# A nanobody against a Phytoplasma DUF2963 domain-containing protein

The starting nanobody lies against the strands of its target, a DUF2963 domain-containing protein from Phytoplasma. Arginines in CDR1 (R27, R30) and CDR3 (R100, R105) pair with acidic target residues, while the binder's H102 rests on target Y41 and C50.

Target: MKTIIKEFIDDYGIKVVQEFDKITGHIIKATYYKDDEKIIYYRSDKTIDCIIESVKNTSFTFQEVFYQADGKTIDYIESYERDIDKLIKETYYKSDGKTIDYIKEYDGEDSARILLKKTYYYDDGTIKKIINFWNQ

Starting nanobody: QVKLEESGGGLVQAGGSLRLSCAASGRTSRIKLMGWFRQTPGKERELVAAIGWEDGITHYADSVKGRFTISRDNAKSTVYLQMNSLKPEDTAVYYCAAERRHTGRWYWGPGTQVTVSS

A model of the two together, with the target as the first chain:
């Protein structure tokens, strides 16, 4: 066995399942069974790699938040429809992880996915530039 | 987001060799596996070969073992497929693919045609 599983109920009454690397003892993954499932994936240095939210009792992920190397600062976010595997948008942040750099918006499922629009932002959150792809 | 671009496809005689290259750009630290799938008309894409981005562990379809070799150059974010002893049944569109960490989602290249004539 390469992993060790710990299961408990947290202070908010939420079932938590944690997975640990058997050799290093480092946390790999933590799953919170709320109304939607929240999954935290960790890097080998114990920093957060990403946080995934999925519709309960399904495999449909509707949000993935990716973190920079420090495990605290957001890199970018993917947002999906709840009921089908359809990417709606990607939100990219500047190095501070708080100021939006640009947003890409999509239509279509899977292999038919089409980029519709890319919106760039200034540091103050105002729109810098919009590129529309659907009228071309 | 990861973008993949293949090169090196073409026409070759049976028994010949080709080398495919695939360059990855963008957020390549998100990649778990990188490799090649192939597709013939009317069939689903099938795995040909893959290599672990960090651990370098290789995977091959049985039909190509001993003939194909996958390798990587992480400094260039590039994966190579050396295809030796090619057969007409190796004729397909070859797609570079990268498996993303955790969700098992794949990024795909546009594909490159490999044609092996008898």

Every structure and outcome here is computed, with nothing measured. Numbering runs sequentially along each chain. Each step edits the template, the best nanobody so far.

## R30D + R101K + H102N + T103L

R30 forms salt bridges with target D49 and D75, H102 hydrogen-bonds to D49, and R101 and T103 graze the surface. Predicted affinity falls, and no reliable pose emerges. An aspartate facing two target carboxylates is a plausible cause.

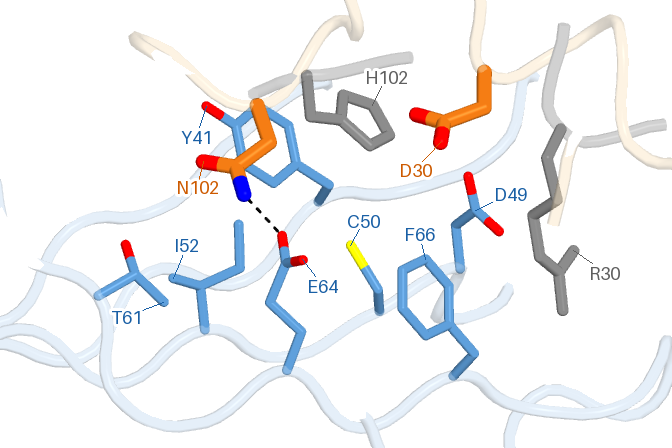
H102N and R30D near target Y41, D49 and F66, with old side chains gray, new ones orange and target residues blue. Here and below, any dashes link polar atoms that lie close in one sampled model; a bond that most other predictions lack is treated as absent in the text.

## R100M + T103I

R100 pairs with target E64 and E78, while T103 brushes I52 and E64. The variant is a poorer predicted binder and cannot be placed with confidence. Methionine probably leaves the two glutamates short of a positive partner.

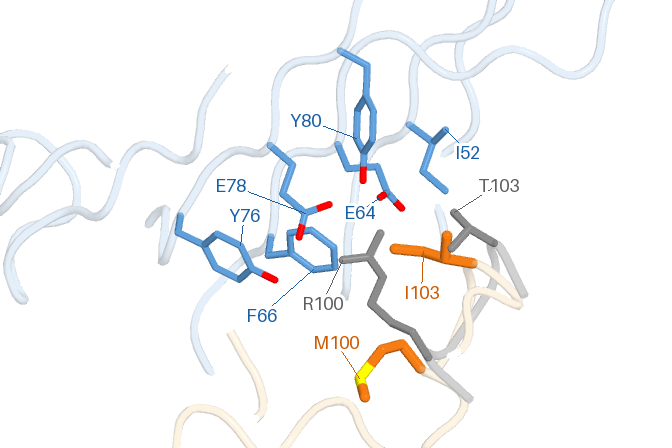
T103I and R100M overlaid on the template's pose, near target I52, E64 and E78.

## R30K + H102Y + T103F + R105Y

R30 and H102 both contact target D49, T103 lies near I52, and R105 bridges E64 and D85. The set is predicted to be harmful. Its pose is uncertain, so no contact explains the loss.

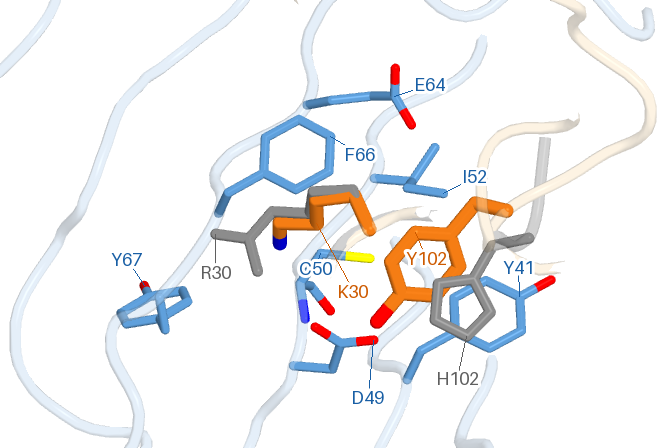
R30K and H102Y overlaid on the template's pose, near target Y41, D49 and F66.

## G52S + H102Y

G52, in CDR2, has no lasting contact, while H102 sits on target Y41 and C50. Predicted affinity rises, and this becomes the template.

Y102 keeps the histidine's contacts, including the hydrogen bond to target D49, and also packs against that residue. Elsewhere, R30 gains a bond to the D49 backbone, T103 bonds to E64, and R105 moves to target E78 and E90. The larger ring probably covers its patch better, although S52, still outside the interface, may contribute.

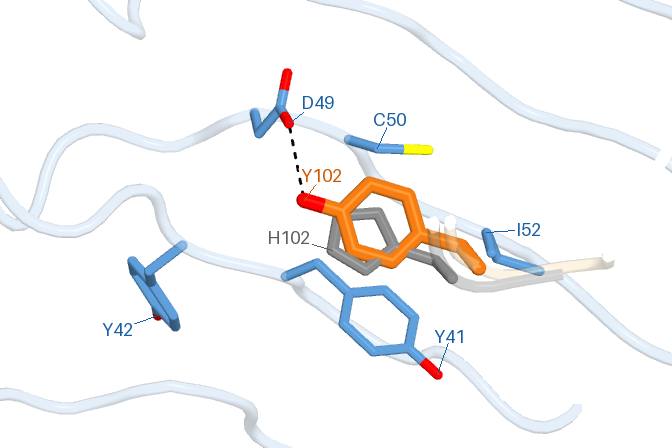
H102Y beside target Y41, D49 and C50.

## R30Y + Y102F + T103I + R105P

R30 and Y102 engage target D49, T103 bonds to E64, and R105 pairs with E78 and E90. The variant is expected to be a much weaker binder, with no dependable pose. Losing so many polar partners for the target's acids may be responsible, and proline could also distort CDR3.

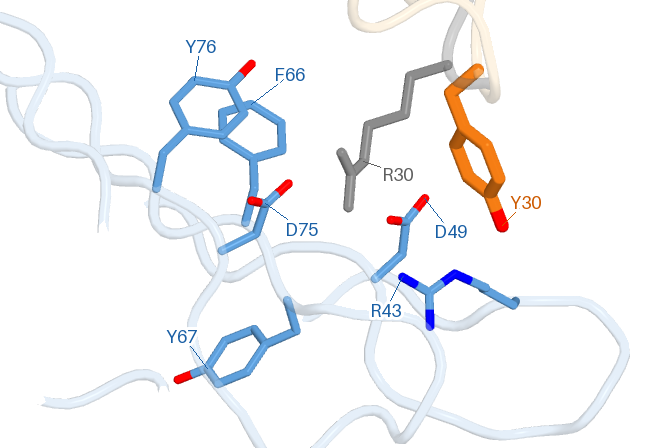
R30Y overlaid on the template's pose, near target R43, D49 and F66.

## R30L + R100H + T103Y

R30 pairs with target D49, R100 with E64 and E78, and T103 packs on I52, T61 and E64. Predicted affinity drops.

The pose shifts. L30 retains only packing on target F66, and H100 hardly reaches E64. Y103 packs on Y41 and I52 and bonds to E64, which apparently cannot offset the missing salt bridges.

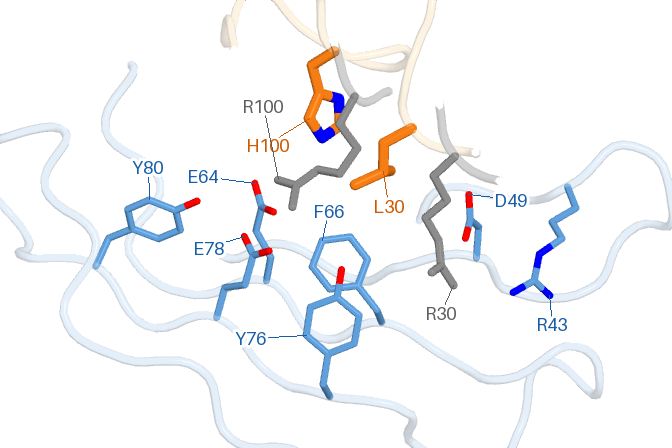
R30L and R100H near target D49, E64, F66 and E78.

## S29D + R100K + R105Y

S29 makes no steady contact, R100 bridges target E64 and E78, and R105 pairs with E78 and E90 close to the positive R113. The combination is predicted to be helpful and becomes the template.

K100 preserves both salt bridges and bonds to target Y80, though it lies near R113. Y105 packs against and hydrogen-bonds to R113 and D110, the latter through its backbone. The binder's Q1 gains contacts with target E78, L87 and E90. Replacing repulsion at 105 with packing may explain the gain, which comes despite D29 approaching the like-charged target D75.

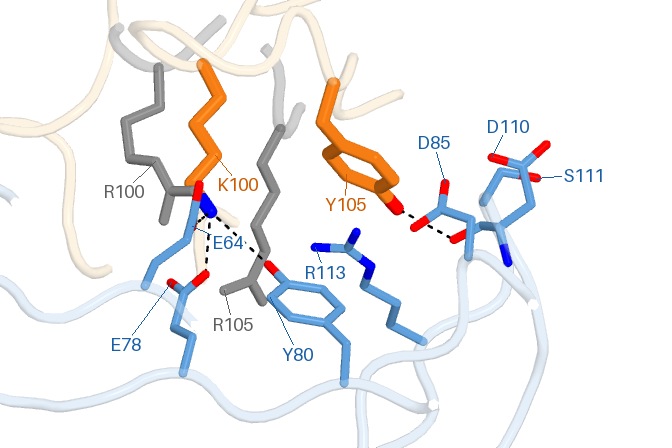
R105Y and R100K near target E64, E78, D110 and R113.

## K32S + R101K + T103S + Y105R

K32 is outside the interface, R101 and T103 skim target D49 and E64 respectively, and Y105 lies against D110 and R113. The result is a poorer predicted binder, and the template stays.

R105 turns to target E64, D85 and Y80, while the other edits add no contacts. Its salt bridges seem not to replace what tyrosine offers.

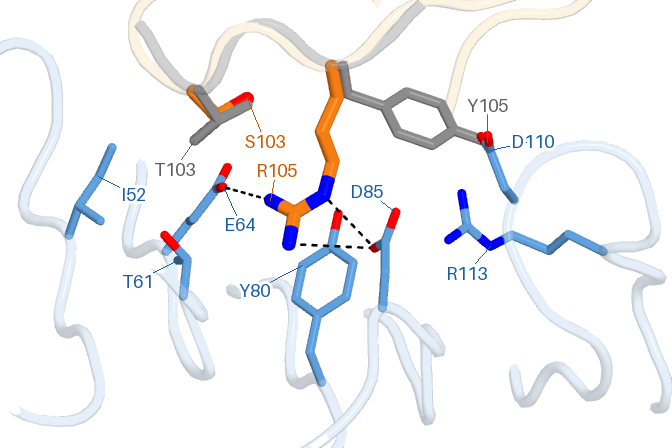
Y105R and T103S near target E64, D85 and R113.

## K32Y + R101K + T103S + Y105R

The same positions change, among them the non-contacting K32 and Y105, the partner of target R113. Predicted affinity again falls.

Y32 finds no partner, S103 bonds to target E64, and R105 bridges E64 and D85 and bonds to the T61 backbone. The loss recurs with a very different residue at 32, which points toward the shared CDR3 edits.

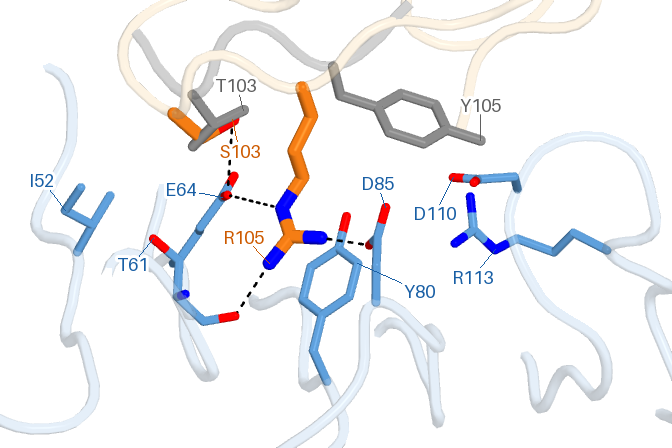
Y105R and T103S near target T61, E64 and D85.

## T58P + T103S + Y105L

T58 has no stable contact, T103 grazes target I52, T61 and E64, and Y105 bonds to D110 and R113. These edits are predicted to be very harmful.

L105 packs on target Y80 and D85 but lacks a hydrogen-bonding side chain, and the binder's R27 loses its packing on target Y92. P58 remains outside the interface, though it might strain the nanobody.

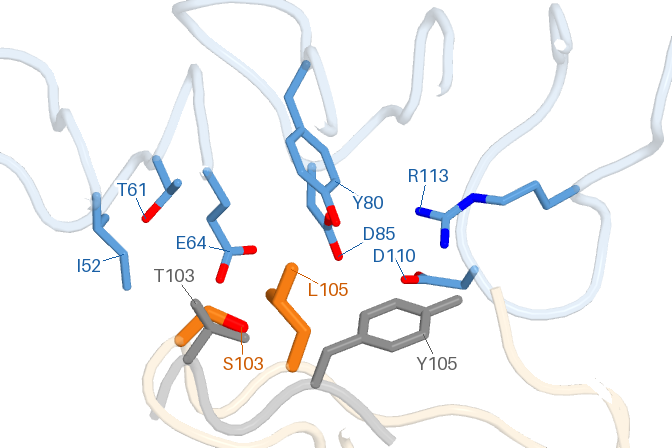
Y105L and T103S near target E64, Y80 and D85.

## K32G + E99L + T103S + Y105L

K32 and E99 have no steady partners, T103 touches lightly, and Y105 rests on target D110 and R113. Predicted affinity falls sharply.

L105 only brushes target D85 and R113, and a new salt bridge from the binder's R101 to target D49 does not compensate. Leucine again seems a poor substitute, although T103S accompanies it both times.

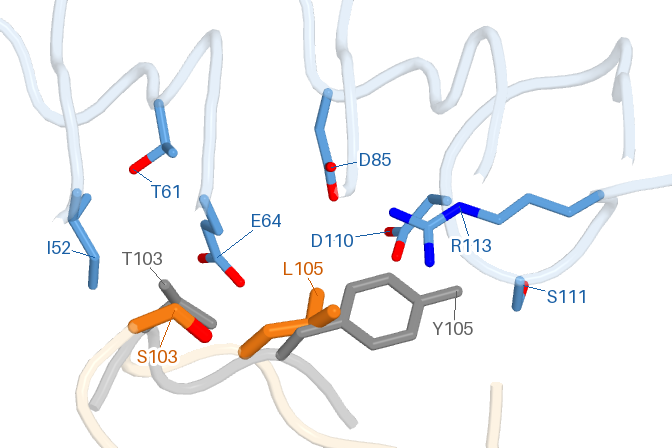
Y105L and T103S near target E64, D85 and R113.

## K100R + T103S + Y105R

K100 bridges target E64 and E78, T103 lies beside E64, and Y105 packs on R113. This variant is expected to be a weaker binder.

R100 keeps the lysine's bridges and S103 bonds to target E64. R105 pairs with E64 and D85 but sits near R113. Position 105 is a likely cause, yet its effect cannot be separated from that of S103.

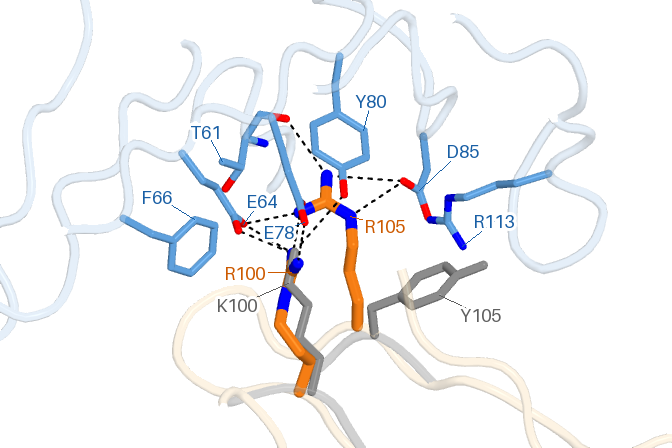
Y105R and K100R near target E64, E78, D85 and R113.

## R30Y + Y105E + Y107Q

R30 pairs with target D49 and packs on F66, Y105 contacts D110 and R113, and Y107 skims R113. The variant is a far poorer predicted binder, without a trustworthy pose. Removing a positive charge and adding a negative one probably suits this acidic surface badly.

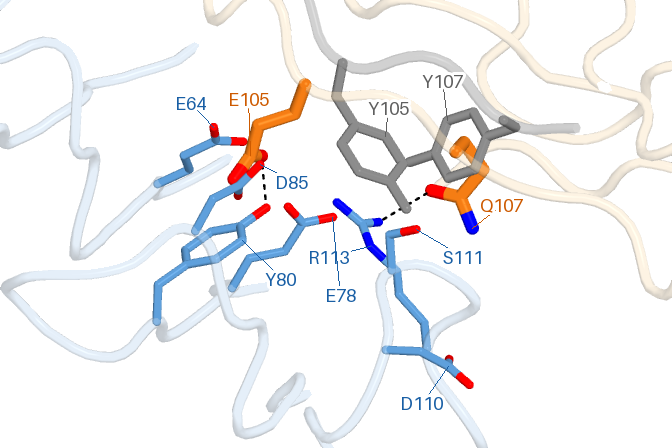
Y105E and Y107Q near target D85, D110 and R113.

## K32S + L33E + E54S + Y107W

K32, L33 and E54 make no lasting contacts, and Y107 only grazes target R113. Predicted affinity rises, so all four edits enter the template.

None of the new side chains holds a steady contact. The binder's R101 gains a salt bridge to target D49, and Y105 trades D110 for the S111 backbone. The benefit may be indirect, through loop shape, but the contacts do not single out an edit.

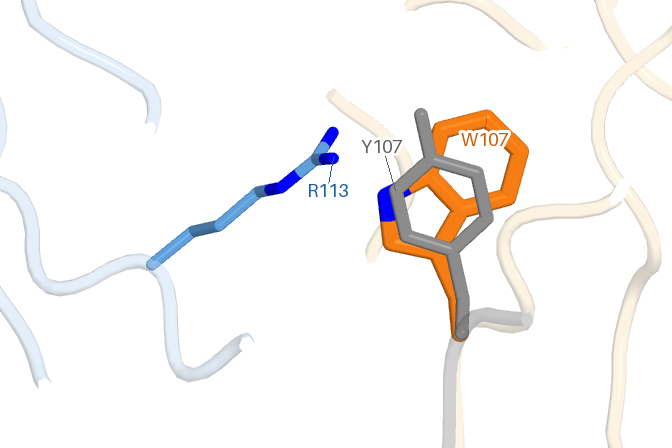
Y107W shown with target R113.

## R27L + Y102S + Y105N

R27 pairs with target D75 and packs on Y76 and Y92, Y102 covers Y41, D49 and C50, and Y105 meets S111 and R113. The set is predicted to be strongly harmful, and its pose is unresolved. Losing two rings and a salt bridge probably removes too much of the interface.

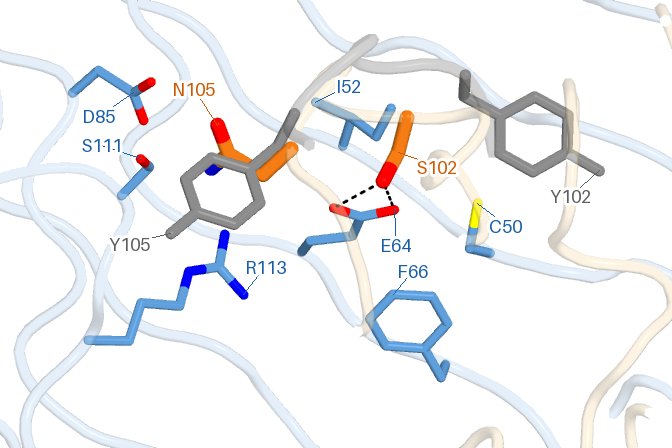
Y102S and Y105N near target C50, S111 and R113.

## K100R + Y102Q + Y105G

K100 bridges target E64 and E78, while Y102 and Y105 pack on Y41 and R113 respectively. Predicted affinity drops steeply, with no credible pose. Arginine makes the same bridges in earlier designs, so the missing tyrosines are the likelier cause.

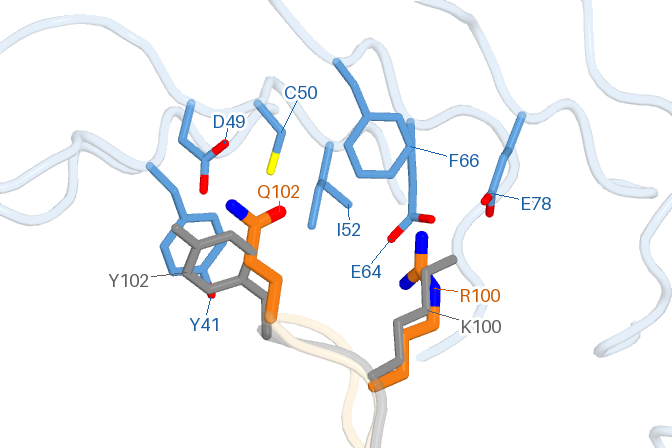
K100R and Y102Q overlaid on the template's pose, near target Y41, D49, E64 and E78.

## The final design

The best design carries S29D + K32S + L33E + G52S + E54S + R100K + H102Y + R105Y + Y107W. It is a far better predicted binder than the start, and its modelled interface is moderately confident.

Final nanobody: QVKLEESGGGLVQAGGSLRLSCAASGRTDRISEMGWFRQTPGKERELVAAISWSDGITHYADSVKGRFTISRDNAKSTVYLQMNSLKPEDTAVYYCAAEKRYTGYWWWGPGTQVTVSS

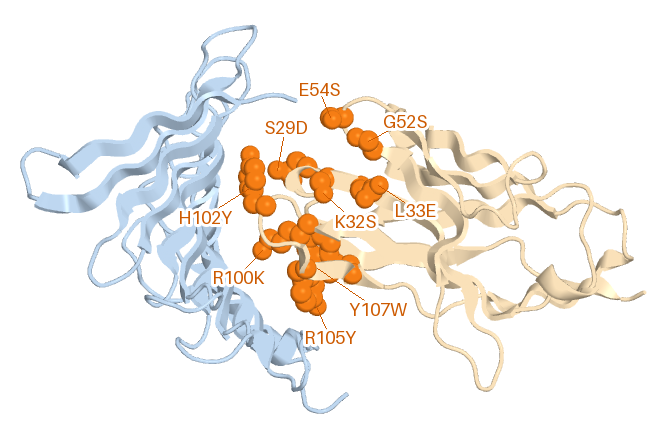
The whole final complex, with the target pale blue, the binder pale orange and side chains that differ from the start as orange spheres.

## What this target wants

The predictions favor positive side chains facing the target's acids: R27 at D75, R30 and R101 at D49, and lysine or arginine at 100 between E64 and E78. At the edge, the binder's Q1 hydrogen-bonds to target E78, E90 and R113.

They also favor rings that can both pack and hydrogen-bond, with Y102 on target Y41, D49 and C50, and Y105 against R113 and the S111 backbone. Neither tyrosine guarantees a gain, since both appear in a poorer predicted binder that also carries R30K + T103F.

The changes to avoid are removing the charge at 100, replacing either tyrosine, and altering R30 or T103. Every variant with such a change has lower predicted affinity, even when arginine at 105 offers extra salt bridges. Because edits always come in groups, these preferences are inferences from recurring patterns.